The surface this binder covers, on a TNase-like domain-containing protein from Pseudomonadota, combines a helix carrying Gln, Glu, Leu and Tyr side chains with neighbouring strands and loops that mix acidic and aromatic residues. The binder is a 70-residue minibinder with three helices.

Target sequence: MGPKQKYPRQMLGFFSGLLGILLATTGMSSSAGCPCNYTPAKLIEVIAADTLLLQVANVEETVKVSGIRVPRLESHRVLGEAWCEAEGEKALQALDYARTLLMKASEISIDETERLASGDLLAVVYIDNVSFGQELLYKYLAIETDDTPNWCP

Starting binder sequence: QYFERFAKEYERQFRSESPQDLRELMRAYDRFRREIRQLPSGEEAEQGYELLKEYRQVLKELREEDRRQQ

Predicted structure:
Amino acid sequence: MGPKQKYPRQMLGFFSGLLGILLATTGMSSSAGCPCNYTPAKLIEVIAADTLLLQVANVEETVKVSGIRVPRLESHRVLGEAWCEAEGEKALQALDYARTLLMKASEISIDETERLASGDLLAVVYIDNVSFGQELLYKYLAIETDDTPNWCP
Amino acid sequence: QYFERFAKEYERQFRSESPQDLRELMRAYDRFRREIRQLPSGEEAEQGYELLKEYRQVLKELREEDRRQQ
Repeated sequence: MGPKQKYPRQMLGFFSGLLGILLATTGMSSSAGCPCNYTPAKLIEVIAADTLLLQVANVEETVKVSGIRVPRLESHRVLGEAWCEAEGEKALQALDYARTLLMKASEISIDETERLASGDLLAVVYIDNVSFGQELLYKYLAIETDDTPNWCP
Repeated sequence: QYFERFAKEYERQFRSESPQDLRELMRAYDRFRREIRQLPSGEEAEQGYELLKEYRQVLKELREEDRRQQ
């Protein structure tokens, strides 16, 4: 019963779908072409697992990855906030994985962009049509923004 | 409609418990999110965002269960 309990409360009655959702999705929306909101980008540097220096339309932008929080490198810790060596070690792992993903990607793009008060962009980052932030979540190298960090014992 | 299609795909993949199936659900989430971005503002778009919120929570729970079973 444990495996079934993982799923029953998760909207089993709501889901009905087809493989190839992208292909058949425009039945009600019949316009040719789409208002494409994504923007191609080039990797310049990975500053932290959630902080990328990207070239976007010939402008260098510091891009924060939307929707996640990552463990912080020691050099990026914030005065007055708790931090520990375990968080720093996890941050190094996350940074290494992020570099691997981004350097292997054929295409990098951003969408759902928002200009932060700092001047940085906040965006969903896609690598080869897969959310970069979700890749970090999958490896437990990030948590969702709304979650409480638990990097420290 | 979009939600029925997505729900059936999710339910099919939901019955699998392997890490590969979780990754497929993540990709389905990404496709659905991009599709909702193409909808004009209105009730259908709002319903789509609410479903994404629920699906995100499901993915989170699946990841947590996967971690516990490592």

Nothing here comes from measurement; every structure and every effect on binding is predicted. Each variant is made from the baseline, the best design so far, and swaps always refer to binder residues.

Binder Glu65, in helix 3, has no steady contact with the target. Does E65P reduce the binder's affinity?

Prediction: No, it leaves it about as is, and the baseline stays. Pro65 packs against target Tyr140, and the binder shifts, trading some hydrogen bonds for others. Proline tends to disrupt helices, but may cost little this near the chain's end.

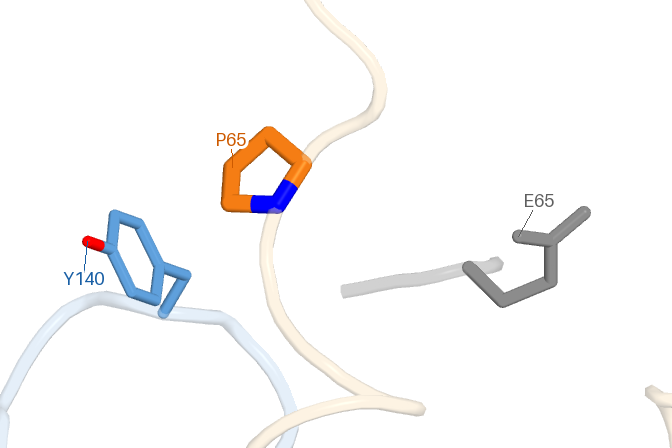
E65P beside target Tyr140, with the old side chain gray, the new one orange and target residues blue. Each close-up shows one of several predicted models, with close polar atoms joined by dashes; the text counts only contacts that most of the models share.

Binder Met26, in helix 2, packs against target Gln134 and Tyr138 and has a backbone hydrogen bond with Gln134. If you tried M26K, what outcome would you anticipate?

Prediction: A large decline, so Met26 stays. The model finds no reliable placement for this variant, leaving no contacts to interpret. Plausibly, a charged amine is too costly to bury where methionine sits.

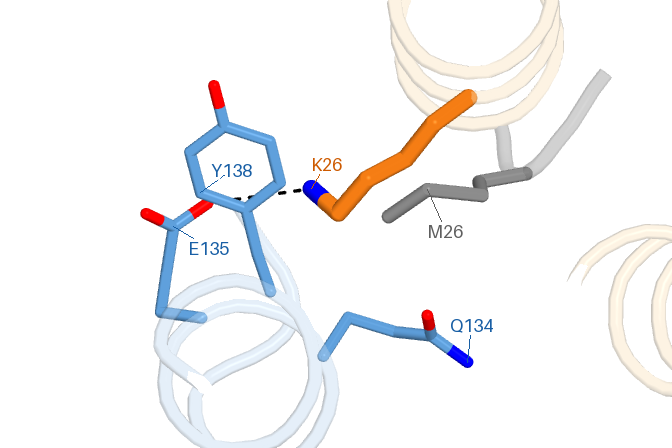
M26K with target Gln134, Glu135 and Tyr138.

Binder Lys60, in helix 3, forms a salt bridge with target Asp147. Relative to the baseline, would K60M be expected to raise or lower binding?

Prediction: Neither; binding likely stays much the same, and the swap is not kept. Met60 makes no lasting contact, but in the shifted pose binder Arg37 gains a salt bridge with target Glu112. The lost ion pair may be worth little, or may be offset by such gains.

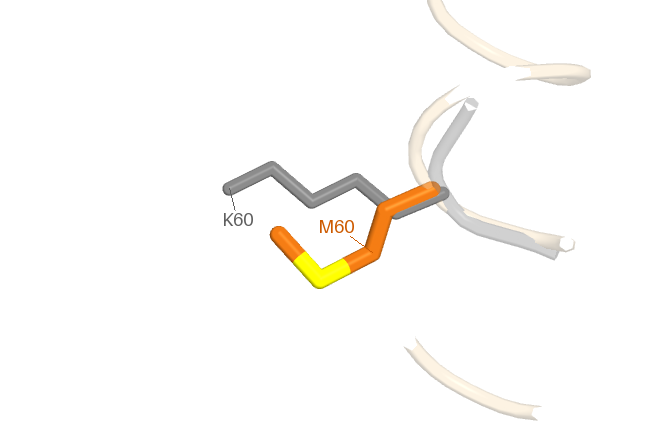
The binder's K60M swap in close-up.

Binder Phe6, in helix 1, packs on target Phe15 and shares a backbone hydrogen bond with target Ser16, while binder Gln38, in helix 2, just grazes target Pro35. Is F6L/Q38S favourable or unfavourable for binding?

Prediction: Favourable, and both swaps enter the baseline. Leu6 has no steady contact, Ser38 only brushes target Asn37, and binder Ala7 loses Phe15. These contacts do not explain the gain, and neither swap can be credited alone.

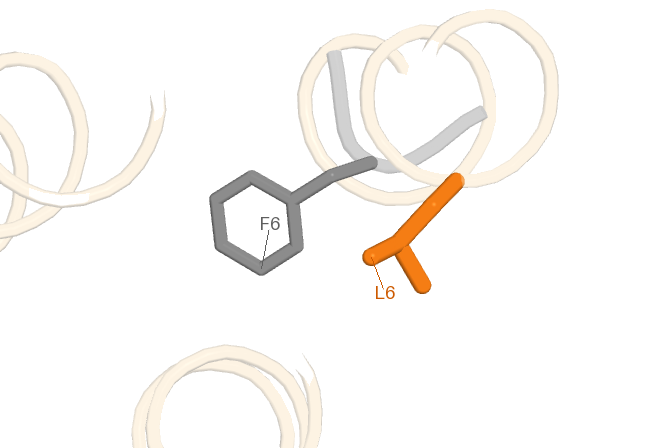
The binder's F6L swap in close-up.

Binder Arg34, in helix 2, lies against target Tyr38 and Tyr126. Does R34M weaken the interaction?

Prediction: No, the interaction tightens, and Met34 is carried forward. It packs on target Tyr126 and Asn129, while binder Arg37 gains a backbone hydrogen bond with target Asn37. Arg34 had no salt bridge to give up, so a flexible, uncharged chain probably supplies the packing without the cost of partly burying a charge.

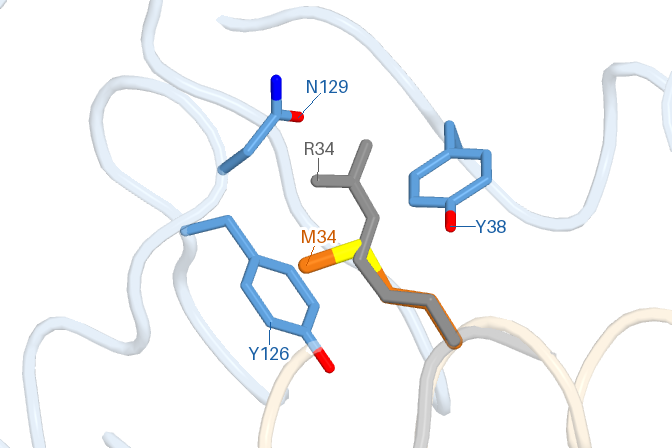
R34M with target Tyr38, Tyr126 and Asn129.

Binder Met26 still rests on target Gln134 and Tyr138, with its backbone hydrogen bond to Gln134. Does M26L reduce affinity?

Prediction: Yes, it reduces it sharply, and the baseline is unchanged. Leu26 packs only against Gln134, losing both Tyr138 and the hydrogen bond. Together with the lysine result, this suggests a need for a side chain that is both nonpolar and long; branched leucine seems to lack the reach.

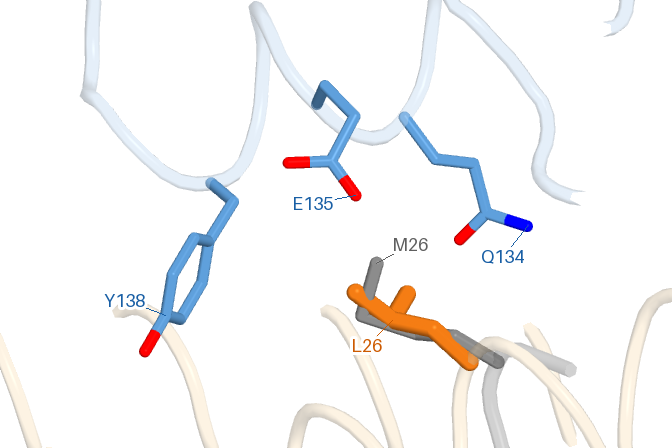
M26L with target Gln134, Glu135 and Tyr138.

Binder Asp30, in helix 2, packs on target Ser131 and hydrogen-bonds to its backbone and to target Gln134. What would you anticipate for binding with D30S?

Prediction: An improvement, and Ser30 joins the baseline. It retains the bond to the Ser131 backbone and packs against target Tyr126 and Val130. Binder Arg33 now reaches target Val124, and binder Tyr29 and Leu59 meet Gln134, although Met26 and Arg37 each lose a backbone hydrogen bond. A small neutral hydroxyl likely lets the helix settle closer than a carboxylate allows.

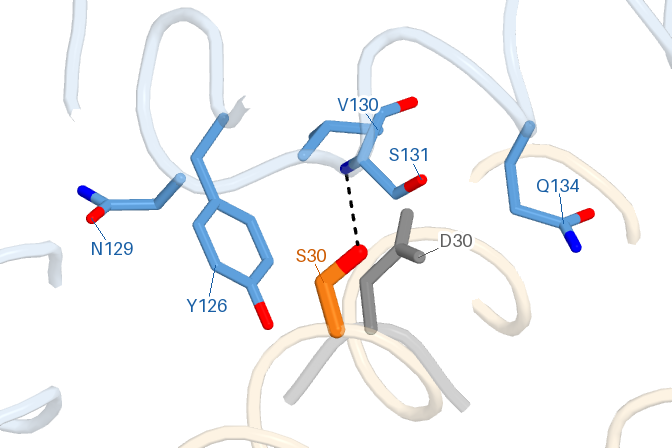
D30S with target Tyr126, Asn129, Val130, Ser131 and Gln134.

Binder Gln20, in helix 2, makes no lasting contact with the target. Would Q20E raise or lower binding relative to the baseline?

Prediction: Neither, most likely, so Gln20 remains. Glu20 finds no partner either, and the added charge presumably stays in solvent.

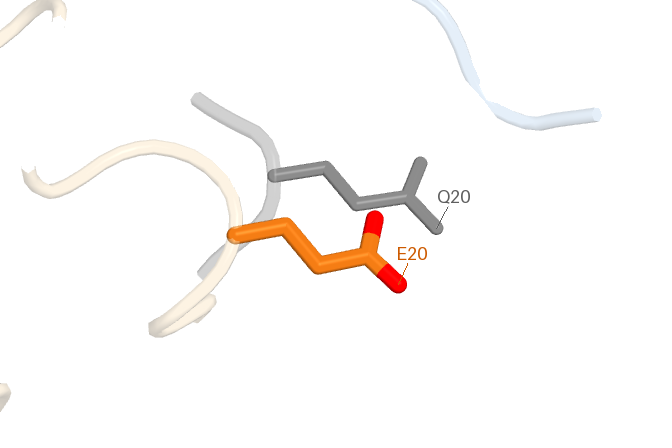
The binder's Q20E swap in close-up.

Binder Ser18, in a loop, has no steady target contact; binder Arg33, in helix 2, forms a salt bridge with target Glu112 and packs on target Val124. Is S18D/R33E favourable or unfavourable?

Prediction: Unfavourable, and both swaps are dropped. The binder takes a different pose, with Asp18 still unengaged and Glu33 hydrogen-bonded to target Tyr126. Replacing an ion pair with like charges is a plausible cause, though the two swaps are not separated.

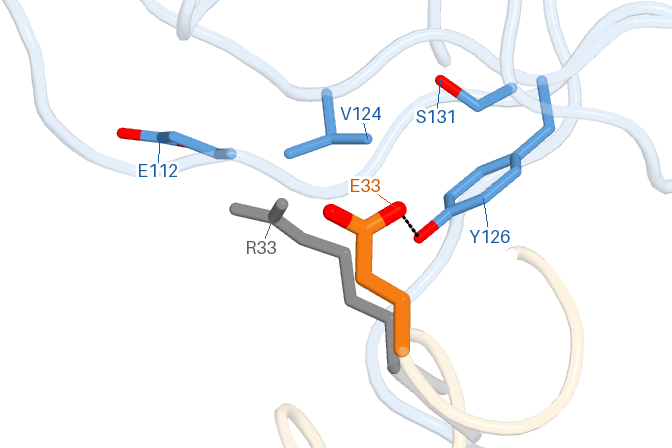
R33E with target Glu112, Val124, Tyr126 and Ser131.

Binder Leu22, in helix 2, packs against target Tyr138. Does L22F weaken the interaction?

Prediction: Yes, it weakens it greatly, and Leu22 is retained. Phe22 still meets Tyr138, but the pose shifts and binder Arg63 loses its hydrogen bond to target Gln134. The larger, rigid ring may push the helices out of their best fit.

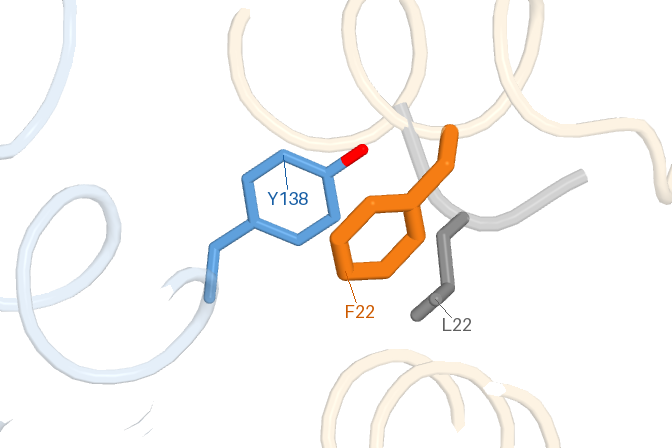
L22F beside target Tyr138.

Binder Arg33 pairs with target Glu112 and rests on target Val124, while binder Arg67, in helix 3, packs on target Tyr140. Does R33E/R67K reduce affinity?

Prediction: Yes, it reduces it, so the baseline stands. Lys67 keeps the Tyr140 contact. Glu33 again trades its predecessor's contacts for a hydrogen bond to target Tyr126, and binder Arg37 moves off Glu112. Both variants containing R33E decline, which points to the charge reversal, although it is never tested alone.

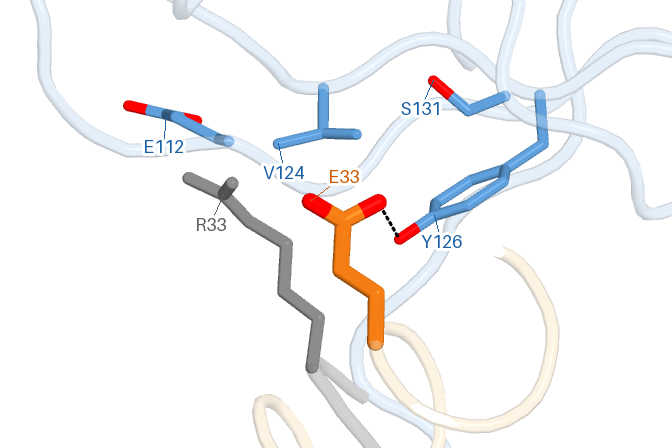
R33E, from the R33E/R67K variant, with target Glu112, Val124, Tyr126 and Ser131.

Binder Phe3, in helix 1, has no steady contact with the target. If you tried F3Y, what would you expect for binding?

Prediction: A steep decline, and the swap is discarded. Tyr3 also lacks a target partner, and binder Leu59 loses target Gln134. The contacts hardly explain so large an effect; the added hydroxyl might disturb the binder's own packing.

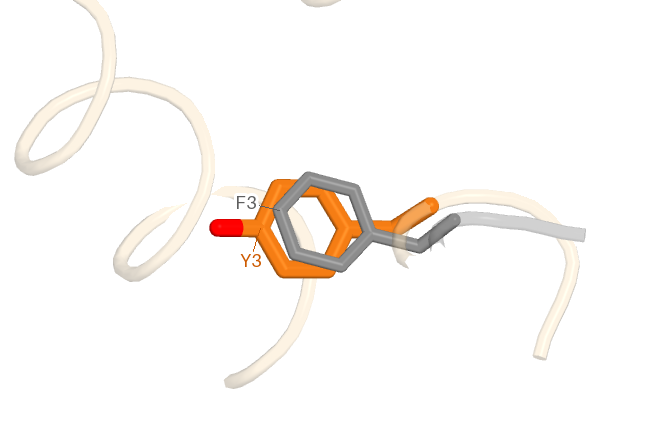
The binder's F3Y swap in close-up.

Binder Val58, in helix 3, has no lasting target contact in the current baseline. Would V58K be expected to raise or lower binding?

Prediction: Neither; binding likely holds about level, and Val58 stays. Lys58 does not engage the target either, so its charge probably remains exposed to water.

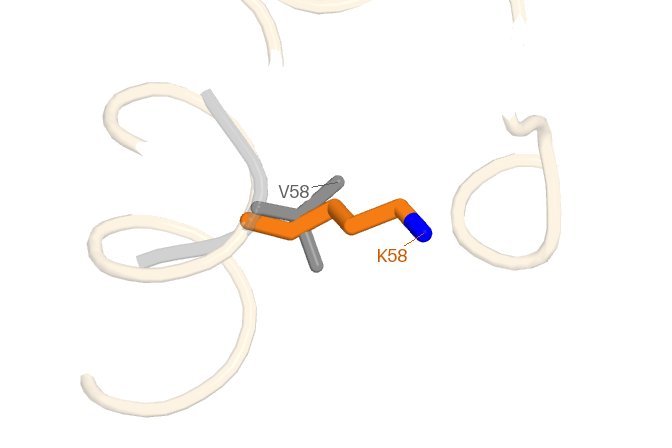
The binder's V58K swap in close-up.

Binder Tyr29, in helix 2, packs against target Gln134. Is Y29H favourable or unfavourable for binding?

Prediction: Strongly unfavourable, so it is not carried forward. His29 only skims Gln134, and binder Met26, Ser30 and Arg33 each lose a packing contact. New polar contacts, including a salt bridge from binder Arg27 to target Glu135, do not compensate. The smaller, more polar ring probably supports this stretch of the interface less well.

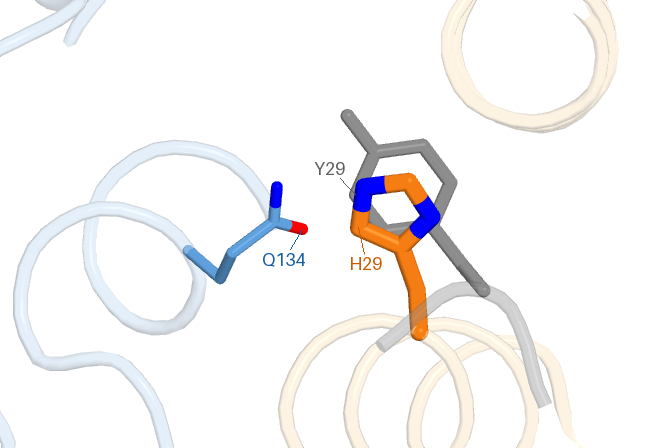
Y29H beside target Gln134.

Binder Tyr2, at the start of helix 1, makes no steady target contact. Does Y2G weaken the interaction?

Prediction: Yes, it weakens it, and Tyr2 is kept. Gly2 has no steady contact either, but binder Leu59 and Arg63 both lose hold of target Gln134. The effect looks indirect, perhaps because glycine loosens the helix and removes internal packing.

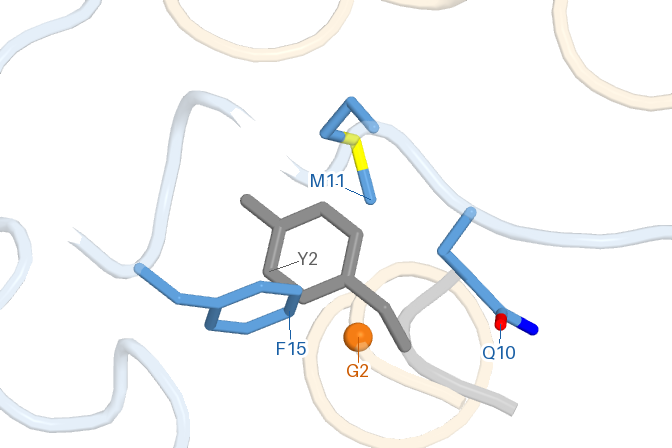
Y2G with target Gln10, Met11 and Phe15.

In the baseline, binder Met34 packs among target Tyr38, Tyr126 and Asn129. Does M34Y reduce affinity?

Prediction: Yes, by a wide margin, so Met34 remains. Tyr34 lies along the target loop from Pro35 to Tyr38 and hydrogen-bonds to the Asn37 backbone, but leaves Tyr126 and Asn129. Binder Ser30 and Arg33 also lose packing on the target's Tyr126, Val130 and Val124. The bulky ring appears to gain the loop at the expense of a more valuable patch.

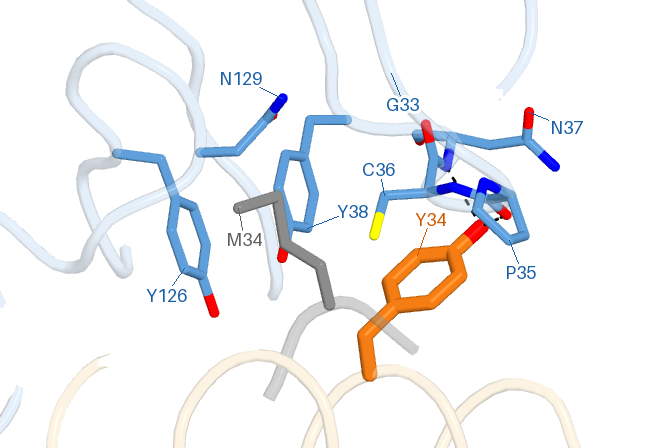
M34Y with the target's Pro35 to Tyr38 loop, Tyr126 and Asn129.

Binder Arg5, in helix 1, only grazes target Leu18. What outcome would you anticipate for R5M?

Prediction: Essentially no change, and the baseline is retained. Met5 forms no steady contact, so there seems to be little to lose or gain here.

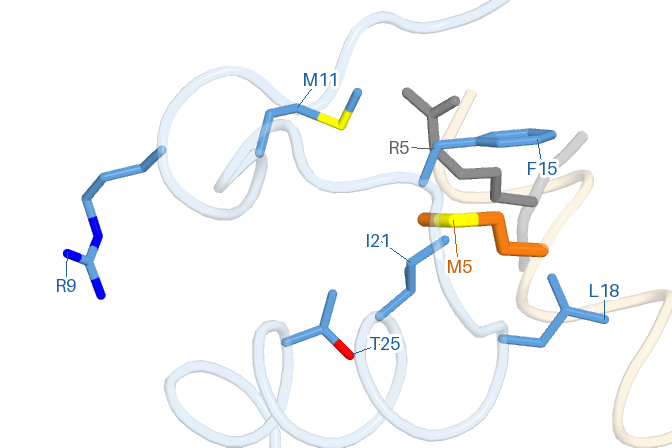
R5M with nearby target residues including Phe15, Leu18 and Ile21.

Binder Tyr29 still lies against target Gln134. Relative to the baseline, would Y29K raise or lower binding?

Prediction: Lower it, most likely by a lot, and Tyr29 stays. The binder adopts a different pose in which Lys29 scarcely reaches Gln134. As with histidine, the likely problem is the loss of tyrosine's broad ring, whether for contact with the target or for support within the binder.

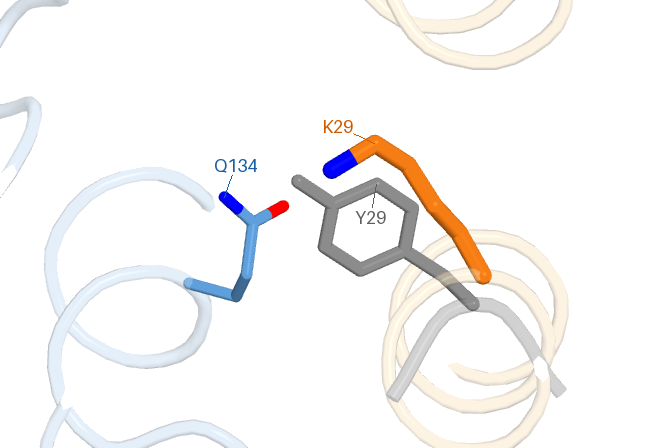
Y29K beside target Gln134.

The best design overall carries F6L/D30S/R34M/Q38S and is predicted to bind far better than the starting binder.

Final binder sequence: QYFERLAKEYERQFRSESPQDLRELMRAYSRFRMEIRSLPSGEEAEQGYELLKEYRQVLKELREEDRRQQ

Its interface is modelled with confidence and rests mainly on helices 2 and 3. In this model, binder Leu6 also packs on target Ile21, and binder Ser38 on target Pro35.

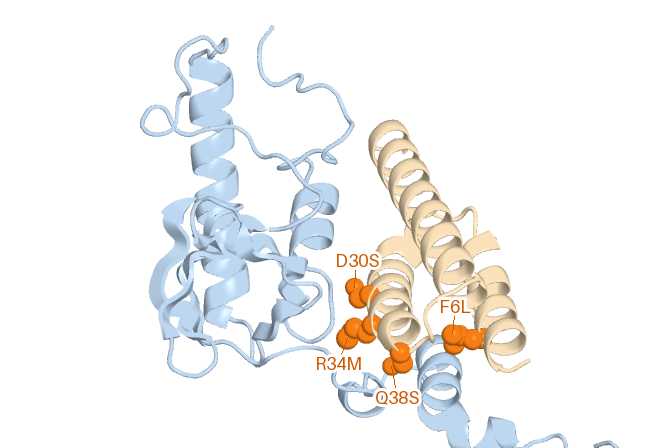
The whole final complex, with the target pale blue, the binder pale orange and the side chains that differ from the start as orange spheres.

The predictions favor a closely fitted helix 2. Against the target helix bearing Gln134 and Tyr138, they favor binder leucine at 22, long and nonpolar methionine at 26, and tyrosine at 29. Over target Tyr126, Asn129, Val130 and Ser131, they favor uncharged side chains: a small serine at binder position 30 that hydrogen-bonds to the target backbone, and a flexible methionine at 34.

Around this centre, the modelled binder meets the target's acids with positive charges. Binder Arg23 pairs with Glu135, Arg33 with Glu112, Arg37 with Asp111, and Arg56 and Arg63 with Glu144, while binder Arg63 and Arg67 also lie against target Tyr140. Of these salt bridges, only that of Arg33 is probed, and only alongside other swaps. Binder Lys60's bridge to target Asp147 appears dispensable, and positions 5, 20, 58 and 65 tolerate the swaps tried.

The predictions argue against bulky rings at binder positions 22 and 34, lysine or leucine at 26, histidine or lysine at 29, and probably an acid at 33. They also favor keeping binder Tyr2 and Phe3, which seem to matter despite making no steady contact with the target.